Designing a minibinder against FliW

The surface covered by this binder, on flagellar assembly factor FliW from Fictibacillus, was made of loops and short helical stretches, with nonpolar side chains lying among mostly acidic ones. The binder, 94 residues long, faced it with a sheet of strands.

Target sequence: MKLKTKFHGEIEMEQSNIITFEHGIPGFEEEREFIILPFEDTPFSILQSVKTAELAFVTTDPFMYFKDYDFTLPDSVVEGLEIKEQQDVFVQVIVTLRDELSKSTANLQAPVVINKVNNQGKQVVLNDRNYTPRHELFAEAAAERGV

Starting binder: SKVKLKVEKFIKELSEALREAFKDYKIKISLKSYEREDVIYIPLLLTLEKDGEKREVIGVIQFDEETGKVLYESFTGNAKEVVKKVKEILKKLQ

Folding the sequences together gives this model.
Amino acid sequence: MKLKTKFHGEIEMEQSNIITFEHGIPGFEEEREFIILPFEDTPFSILQSVKTAELAFVTTDPFMYFKDYDFTLPDSVVEGLEIKEQQDVFVQVIVTLRDELSKSTANLQAPVVINKVNNQGKQVVLNDRNYTPRHELFAEAAAERGV
Amino acid sequence: SKVKLKVEKFIKELSEALREAFKDYKIKISLKSYEREDVIYIPLLLTLEKDGEKREVIGVIQFDEETGKVLYESFTGNAKEVVKKVKEILKKLQ
């Protein structure tokens, strides 16, 4: 099938690549189908709405940047996504890119959790006070001085 | 482990090569590594300043902790010529 996208023009995609968000994501409850596309030549990905070409989010794997990032999924999320094993879980976080790339941030408070087996996803809002919507990707690296 | 020592040597060699290649710039390099679930992650931040302009490269390199093979690498920046030069350096070191 053909899909109109924000950053990749019109592409061919397989129905099996669609990730279903049963109730959408917070703020976009009517958007229930997304795909993940590579953001070419970057360590980022694009979470692209199937319905709305102009709706796309920049995402990344938080475990590449945040050594101590860890969370326990609520039982309701595990049941709702039909997760059977931890290795079936794929995690992305929404990124806000800045012109100064070192100041770009990730929303660690609300990871996008996907069951790779059935392609069901949910943006999960965590109750951990250590995680905020705006964690700088390179906060520790930016603290080093080149004197 | 042998792989961890190999990665530490790679980080040292990469840092030295970047400093030489961009010696005309004011340079800041971050290449701190960590291990998670049999993968060694190296997030890269490179900041270059020259003539009042700031250029940045960001990215990640991932090594298999058991084999030492590169599993993943990706880099981007706000200056194509700088990114290209960083990629060339990485290619020579691997």
């Amino acid at each position: 099938m053909k899909l109109k996208t924000k950053f990749h023009g019109e592409i061919e995609m397989e129905q099996s690549n669609i990730i279903t968000f049963e109730h959408g994501i917070p703020g976009f409850e009517e958007e229930r189908e997304f795909i993940i596309l590579p953001f070419e030549d970057t360590p980022f990905s694009i979470l692209q709405s199937v319905k709305t070409a102009e709706l796309a989010f920049v995402t990344t794997d938080p475990f590449m940047y945040f050594k101590d990032y860890d969370f326990t999924l609520p039982d309701s999320v595990v049941e709702g996504l039909e997760i059977k094993e931890q290795q079936d879980v794929f995690v992305q976080v929404i990124v806000t890119l800045r012109d100064e790339l070192s100041k770009s941030t990730a929303n660690l408070q609300a990871p996008v959790v996907i069951n790779k087996v059935n392609n069901q996803g949910k943006q999960v809002v965590l109750n951990d006070r250590n995680y905020t919507p705006r964690h700088e990707l390179f906060a520790e690296a930016a603290a080093e001085r080149g004197v | 482990s042998k792989v961890k020592l190999k990665v530490e040597k790679f980080i040292k060699e990469l840092s030295e090569a970047l400093r030489e290649a961009f010696k005309d710039y004011k340079i800041k390099i971050s290449l701190k590594s960590y291990e998670r679930e049999d993968v060694i992650y190296i997030p890269l931040l490179l900041t270059l300043e020259k003539d009042g302009e700031k250029r940045e490269v960001i990215g990640v390199i991932q090594f298999d902790e058991e084999t030492g093979k590169v599993l993943y690498e990706s880099f981007t920046g706000n200056a194509k010529e700088v990114v290209k030069k960083v990629k060339e350096i990485l290619k020579k070191l691997q």

All structures and outcomes here were computed by prediction, and none was measured. Each candidate carried a few swaps in the binder and was compared with the working design, the best found up to that point.

1. The first candidate had asparagine in place of Lys32, aspartate in place of Tyr34 and alanine in place of Arg36. Lys32 had formed a salt bridge with the target's Glu144, while Tyr34 and Arg36 had hydrogen-bonded to its backbone at Phe63 to Tyr65 and at Tyr69, respectively. When these went in, predicted affinity fell. Asn32 only grazed the target's Ala141, and the other two made no steady contact, probably being too short to reach.

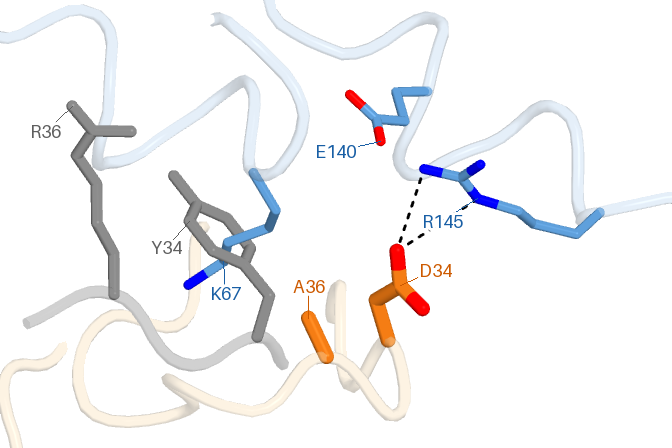
Aspartate for Tyr34 and alanine for Arg36 near the target's Lys67, Glu140 and Arg145, with old side chains in gray (overlaid on the new pose), new ones in orange and target residues in blue. The close-ups each come from a single predicted structure, whose polar contacts are dashed; some don't hold up in repeat predictions, and the text doesn't count them.

2. Next came phenylalanine in place of Tyr72, which lay against the target's Met64, and methionine in place of Ser74, which touched its Pro43 and hydrogen-bonded to its Thr42 backbone. The model flagged the pair as probably looser than the working design. Phe72 hardly reached Met64, and Met74 rested on FliW's Asp41 to Pro43 without the hydrogen bond. Losing either hydroxyl could have mattered.

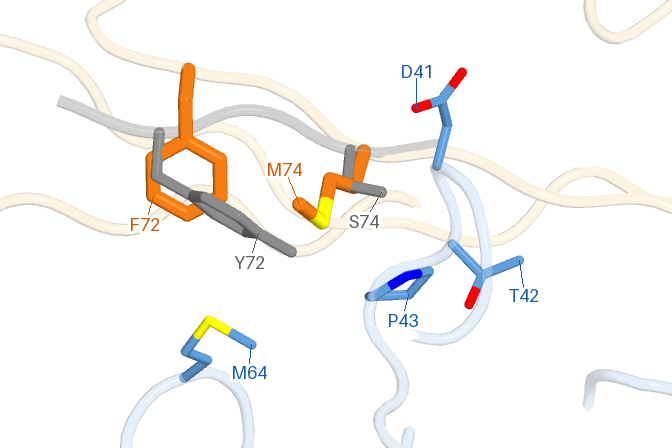
Methionine for Ser74 and phenylalanine for Tyr72, with the target's Asp41, Thr42, Pro43 and Met64.

3. Glutamate went in place of Ser30, which touched the target's Ala141, and histidine in place of Tyr34, which met its Lys67 and the backbone of Phe63 to Tyr65. Prediction placed this candidate above the working design, and both swaps were kept. His34 hydrogen-bonded to the target's Phe63 backbone and lay against Tyr65 and Lys67, while Glu30 merely brushed Phe138 and Ala139. The binder's Lys32 lost its salt bridge. The smaller ring may have fitted better, though the contacts offered no clear explanation.

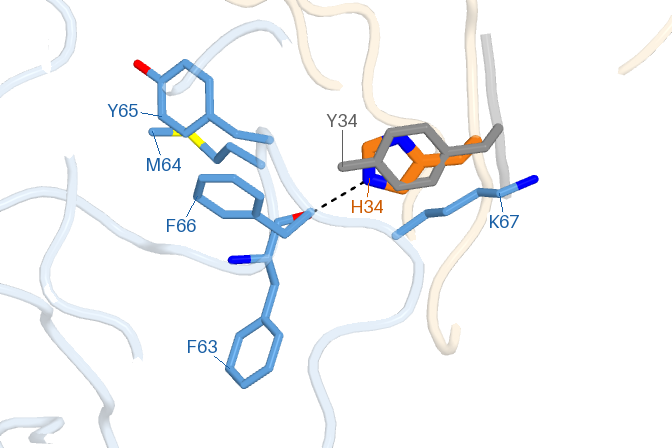
Histidine for Tyr34 beside the target's Phe63 to Lys67.

4. This candidate carried tryptophan in place of Tyr41, a neighbor of the target's Met64, and valine in place of Phe75, which grazed its Asp41. For this variant, binding was expected to be much weaker than the working design's. Both new residues kept the same partners, so the contacts did not account for so large a drop.

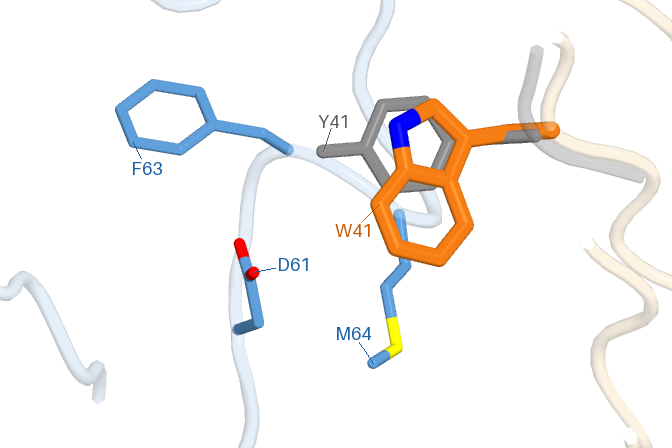
Tryptophan for Tyr41 near the target's Asp61, Phe63 and Met64.

5. Glutamine was put in place of Arg36, which lay on the target's Phe63 and bonded to its Tyr69 backbone, and glutamate in place of Lys87, which just reached its Asp41. The bottom line was poorer predicted binding. Gln36 still met Phe63 but lost the hydrogen bond, and Glu87 made no steady contact. Arginine's reach may have been needed, although both swaps also removed positive charge near an acidic target.

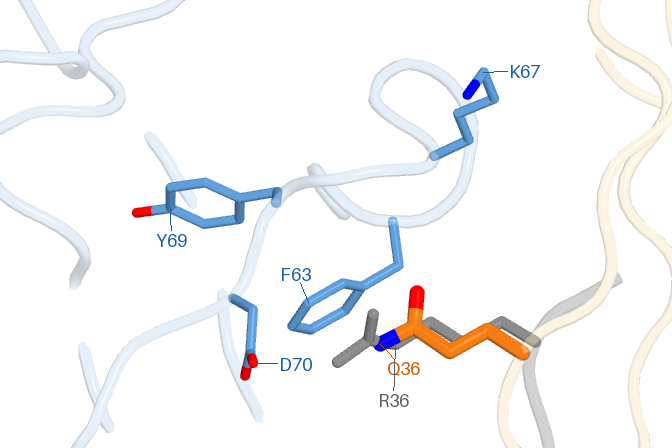
Glutamine for Arg36, with the target's Phe63, Lys67, Tyr69 and Asp70.

6. Here asparagine stood in place of Lys28, which had no steady partner, and serine in place of Glu56. That glutamate had hydrogen-bonded to the target's Ser102 and Leu101 backbone, despite lying against the like-charged Glu100. With these in the binder, modelled affinity fell sharply. Asn28 stayed clear of the target, and Ser56 only rested on Leu101. The lost hydrogen bonds probably outweighed any relief from repulsion.

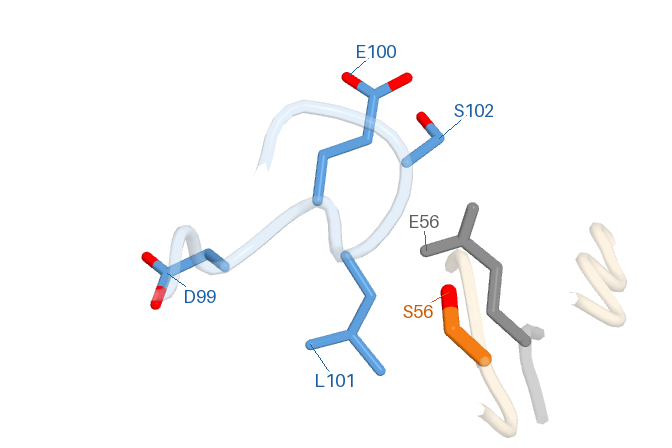
Serine for Glu56 beside the target's Asp99 to Ser102.

7. Three swaps came together: tyrosine in place of Leu44, isoleucine in place of Val60 and lysine in place of Thr76. On the target, Leu44 had skimmed Phe138, Val60 had sat on Met64 and Tyr65, and Thr76 on Thr42 and Pro43. The set was flagged as probably far looser than the working design. Tyr44 still only skimmed Phe138, Ile60 added Pro43, and Lys76 lay on Asp41 and Thr42. The whole binder shifted and its Glu56 lost the bond to the target's Ser102, suggesting that the added bulk fitted poorly somewhere.

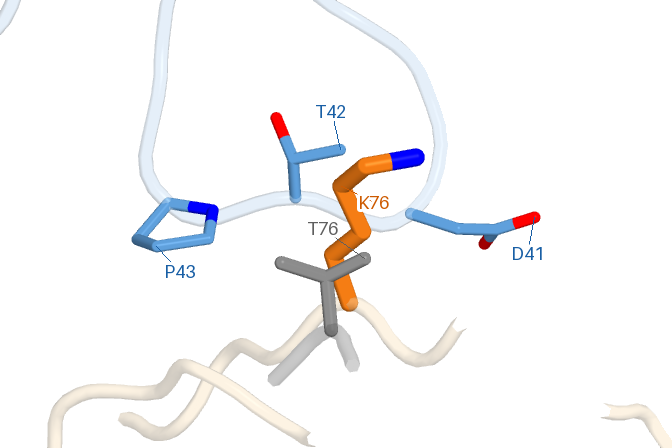
Lysine for Thr76, with the target's Asp41, Thr42 and Pro43.

8. The next candidate had asparagine in place of Glu37, which made no steady contact, and leucine in place of Thr76, which lay on the target's Thr42 and Pro43. Prediction ranked it above the working design, and both swaps were carried forward. Leu76 touched the target's Thr42, Phe44, Leu97 and Leu101, and the binder's Phe75 gained a backbone hydrogen bond with the target's Asp41. Asn37 remained out of contact. Covering that nonpolar patch was the likeliest benefit, though it was not tested alone.

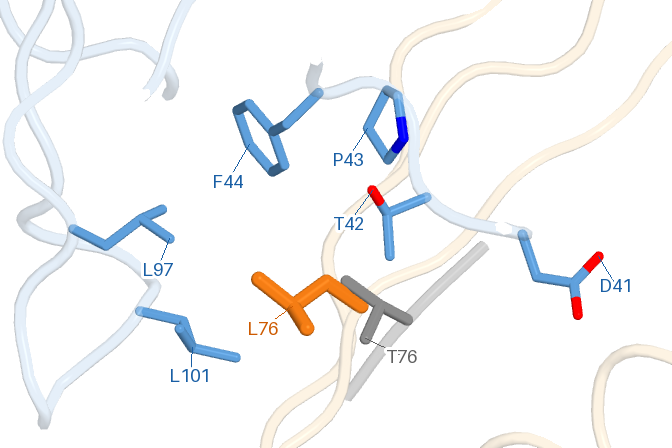
Leucine for Thr76 among the target's Asp41 to Phe44, Leu97 and Leu101.

9. Phenylalanine went in place of Lys28, still without a partner, and leucine in place of Val60, which sat on the target's Met64 and Tyr65. Binding was expected to be on par with the working design's, and neither swap was adopted. Phe28 lay across the target's Glu140, Ala141 and Glu144, Leu60 added Pro43, and the binder's Glu30 gained backbone partners. Either these contacts were worth little, or a gain and a loss cancelled.

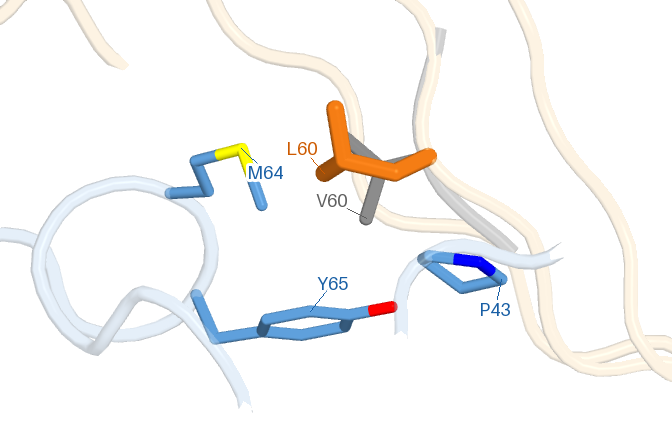
Leucine for Val60, with the target's Pro43, Met64 and Tyr65.

10. This candidate combined isoleucine in place of Val60, valine in place of Ser74 and glutamine in place of Phe75. The old residues had met the target at Met64 and Tyr65, at Thr42 and Pro43, and at the Asp41 backbone, respectively. The upshot was much poorer predicted binding. Ile60 added Pro43, Val74 kept serine's partners, and Gln75 lost the backbone hydrogen bond. The binder's strand may have sat less well along that target loop, but no single swap could be blamed.

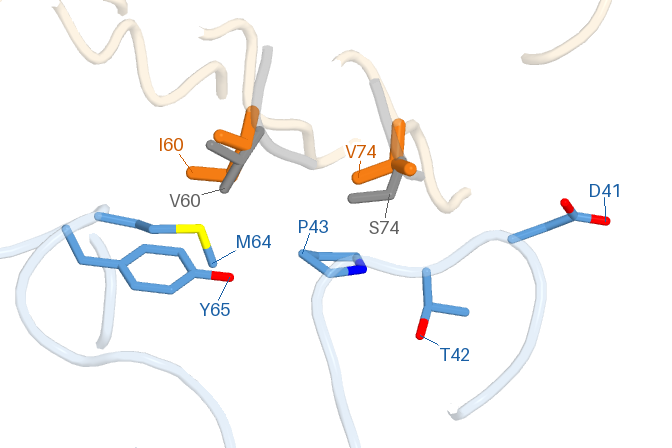
Isoleucine for Val60 and valine for Ser74, with the target's Asp41 to Pro43, Met64 and Tyr65.

11. Glutamate was put in place of Lys54, the salt-bridge partner of the target's Glu100, and threonine in place of Glu56, which hydrogen-bonded to its Leu101 and Ser102. When these entered the binder, predicted affinity dropped. Glu54 now faced a like charge, and Thr56 merely touched Leu101. Like serine before it, threonine seemed too short to make glutamate's bonds, and the charge reversal probably added to the cost.

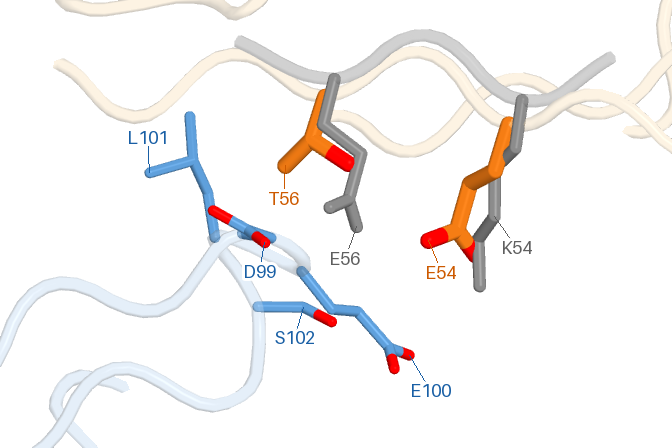
Threonine for Glu56 and glutamate for Lys54 beside the target's Asp99 to Ser102.

12. Methionine went in place of Leu5, phenylalanine in place of Lys28 and arginine in place of Lys32. None of the old residues had a steady target contact at this stage. The model flagged the trio as probably tighter than the working design, and all three were kept. Arg32 hydrogen-bonded to the target's backbone at Tyr65 and Leu137, Phe28 covered Glu140, Ala141 and Glu144, and Met5 touched nothing on the target. The binder's Glu30 again gained backbone partners. Since Phe28 had brought no net gain alongside Leu60, arginine's bridging of two target segments was a plausible, unproven cause.

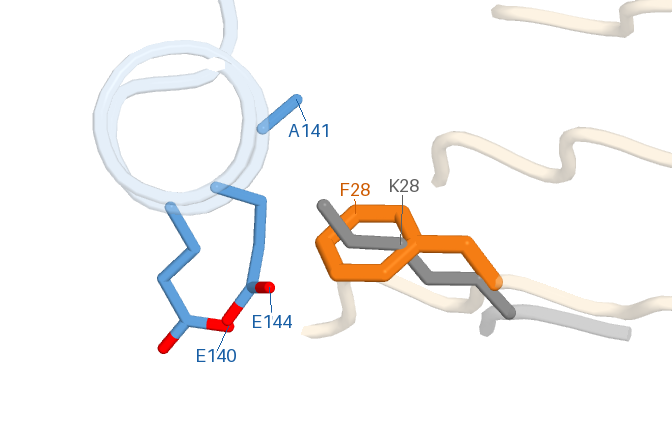
Phenylalanine for Lys28, with the target's Glu140, Ala141 and Glu144.

13. Arginine stood in place of both Glu30 and Leu45, with valine in place of Phe75. On the target, Glu30 had bonded to the backbone of Ala139 to Ala141, Leu45 had touched Ser102 and Phe138, and Phe75 had paired with the Asp41 backbone. Prediction placed the candidate below the working design. Arg45 gained a salt bridge with the target's Glu140, but Arg30 bonded only to Ala139, Val75 lost the pairing, and Arg32 lost both its bonds. Better charge matching apparently could not repay those losses.

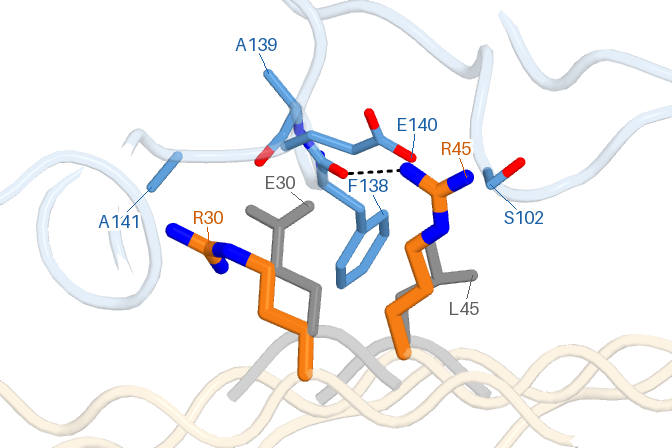
Arginines for Glu30 and Leu45, with the target's Ser102 and Phe138 to Ala141.

14. Lysine went in place of Asn78, which brushed the target's Asp99 and Leu101, and asparagine in place of Lys87, which brushed its Asp41. This variant was expected to bind more weakly than the working design. Lys78 formed a salt bridge with Asp99, Asn87 made no steady contact, and the binder's Phe28 slipped off the target's Glu144. The new ion pair may have been worth little, or Lys87 may have mattered more than its slight contact suggested.

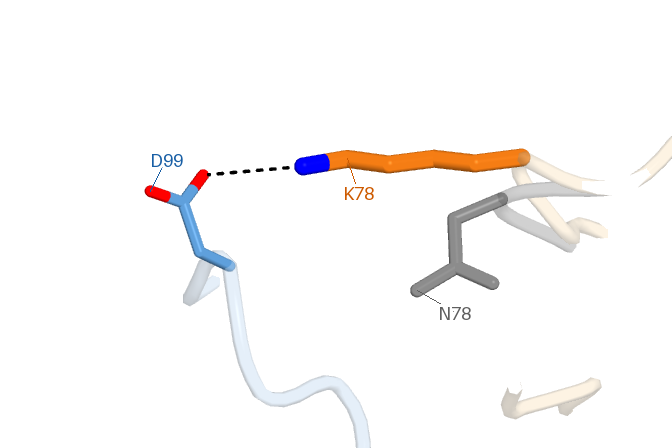
Lysine for Asn78 near the target's Asp99.

15. This candidate had aspartate in place of Val60, histidine in place of Phe75 and methionine in place of Asn78. The old residues had met the target at Met64 and Tyr65, at the Asp41 backbone, and faintly at Asp99 and Leu101, respectively. The verdict was far poorer predicted binding. Asp60 lay on FliW's Pro43 and Met64, His75 paired with the Thr42 backbone instead, and Met78 had no steady partner. Putting a charge against nonpolar side chains was probably costly, though the other swaps could have contributed.

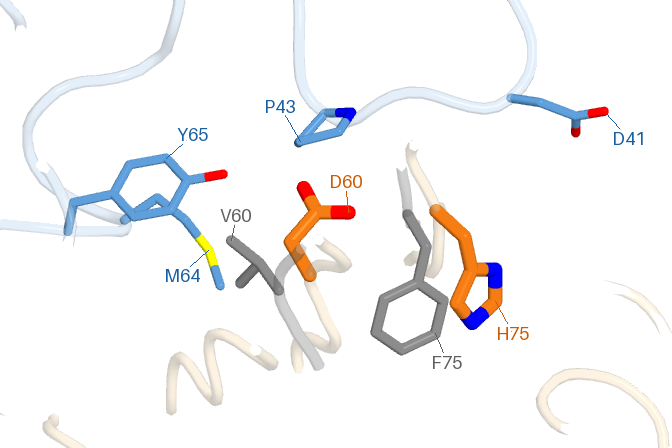
Aspartate for Val60 and histidine for Phe75, with the target's Asp41, Pro43, Met64 and Tyr65.

16. Methionine was put in place of Ile11 and isoleucine in place of Leu90, two helix positions without steady target contacts. With these in the binder, predicted affinity held, and the working design stayed as it was. Neither new residue reached the target, which probably explained the tie, although the binder's Ser74 lost its bonds to the target's Asp41 and Thr42 backbone.

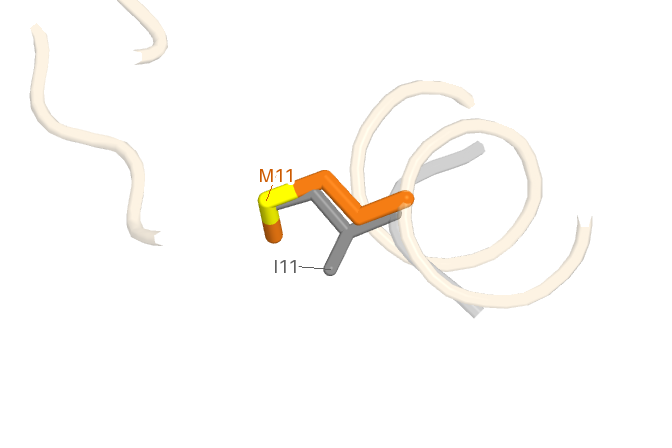
Methionine for Ile11, with no target residue close enough to be drawn.

The best design overall was candidate 12, which accumulated Met5, Phe28, Glu30, Arg32, His34, Asn37 and Leu76. It had a confidently modelled interface and was predicted to bind far better than the starting binder.

Final binder: SKVKMKVEKFIKELSEALREAFKDYKIFIELRSHERNDVIYIPLLLTLEKDGEKREVIGVIQFDEETGKVLYESFLGNAKEVVKKVKEILKKLQ

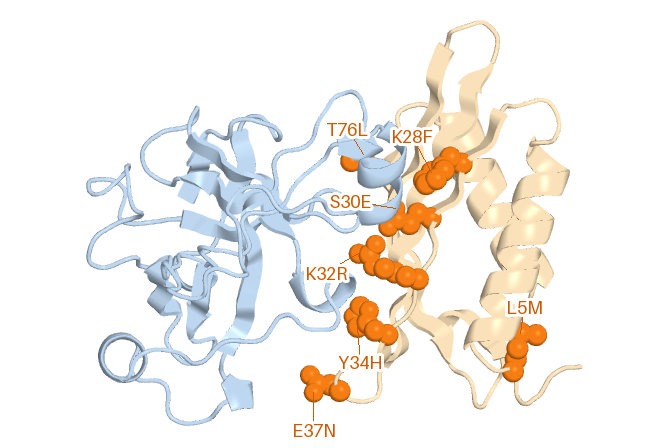
The final complex, with the target in pale blue, the binder in pale orange and side chains that differ from the start as orange spheres.

Because swaps came in groups, the lessons for single positions remained inferences. The predictions favored a nonpolar center: the binder's Leu76 and Ile58 against the target's Phe44 and Leu101, Leu45 on its Phe138, and compact Val60 on its Met64 and Tyr65. Leucine at 60 appeared tolerable, whereas candidates with isoleucine or aspartate there fared much worse.

Around that center, the predictions favored side chains able to hydrogen-bond to FliW's backbone: Glu30 to the target's Ala139 through Ala141, Arg32 to Tyr65 and Leu137, His34 to Phe63, Arg36 to Tyr69, and Glu56 to Leu101 and Ser102. They also favored keeping the binder's Lys54 opposite the target's Glu100, and its Ser74 and Phe75 along the target's Asp41 loop. The changes to avoid, by these predictions, were shortening Arg36 or Glu56, replacing Phe75, charging the nonpolar center, and giving up backbone hydrogen bonds for a new salt bridge.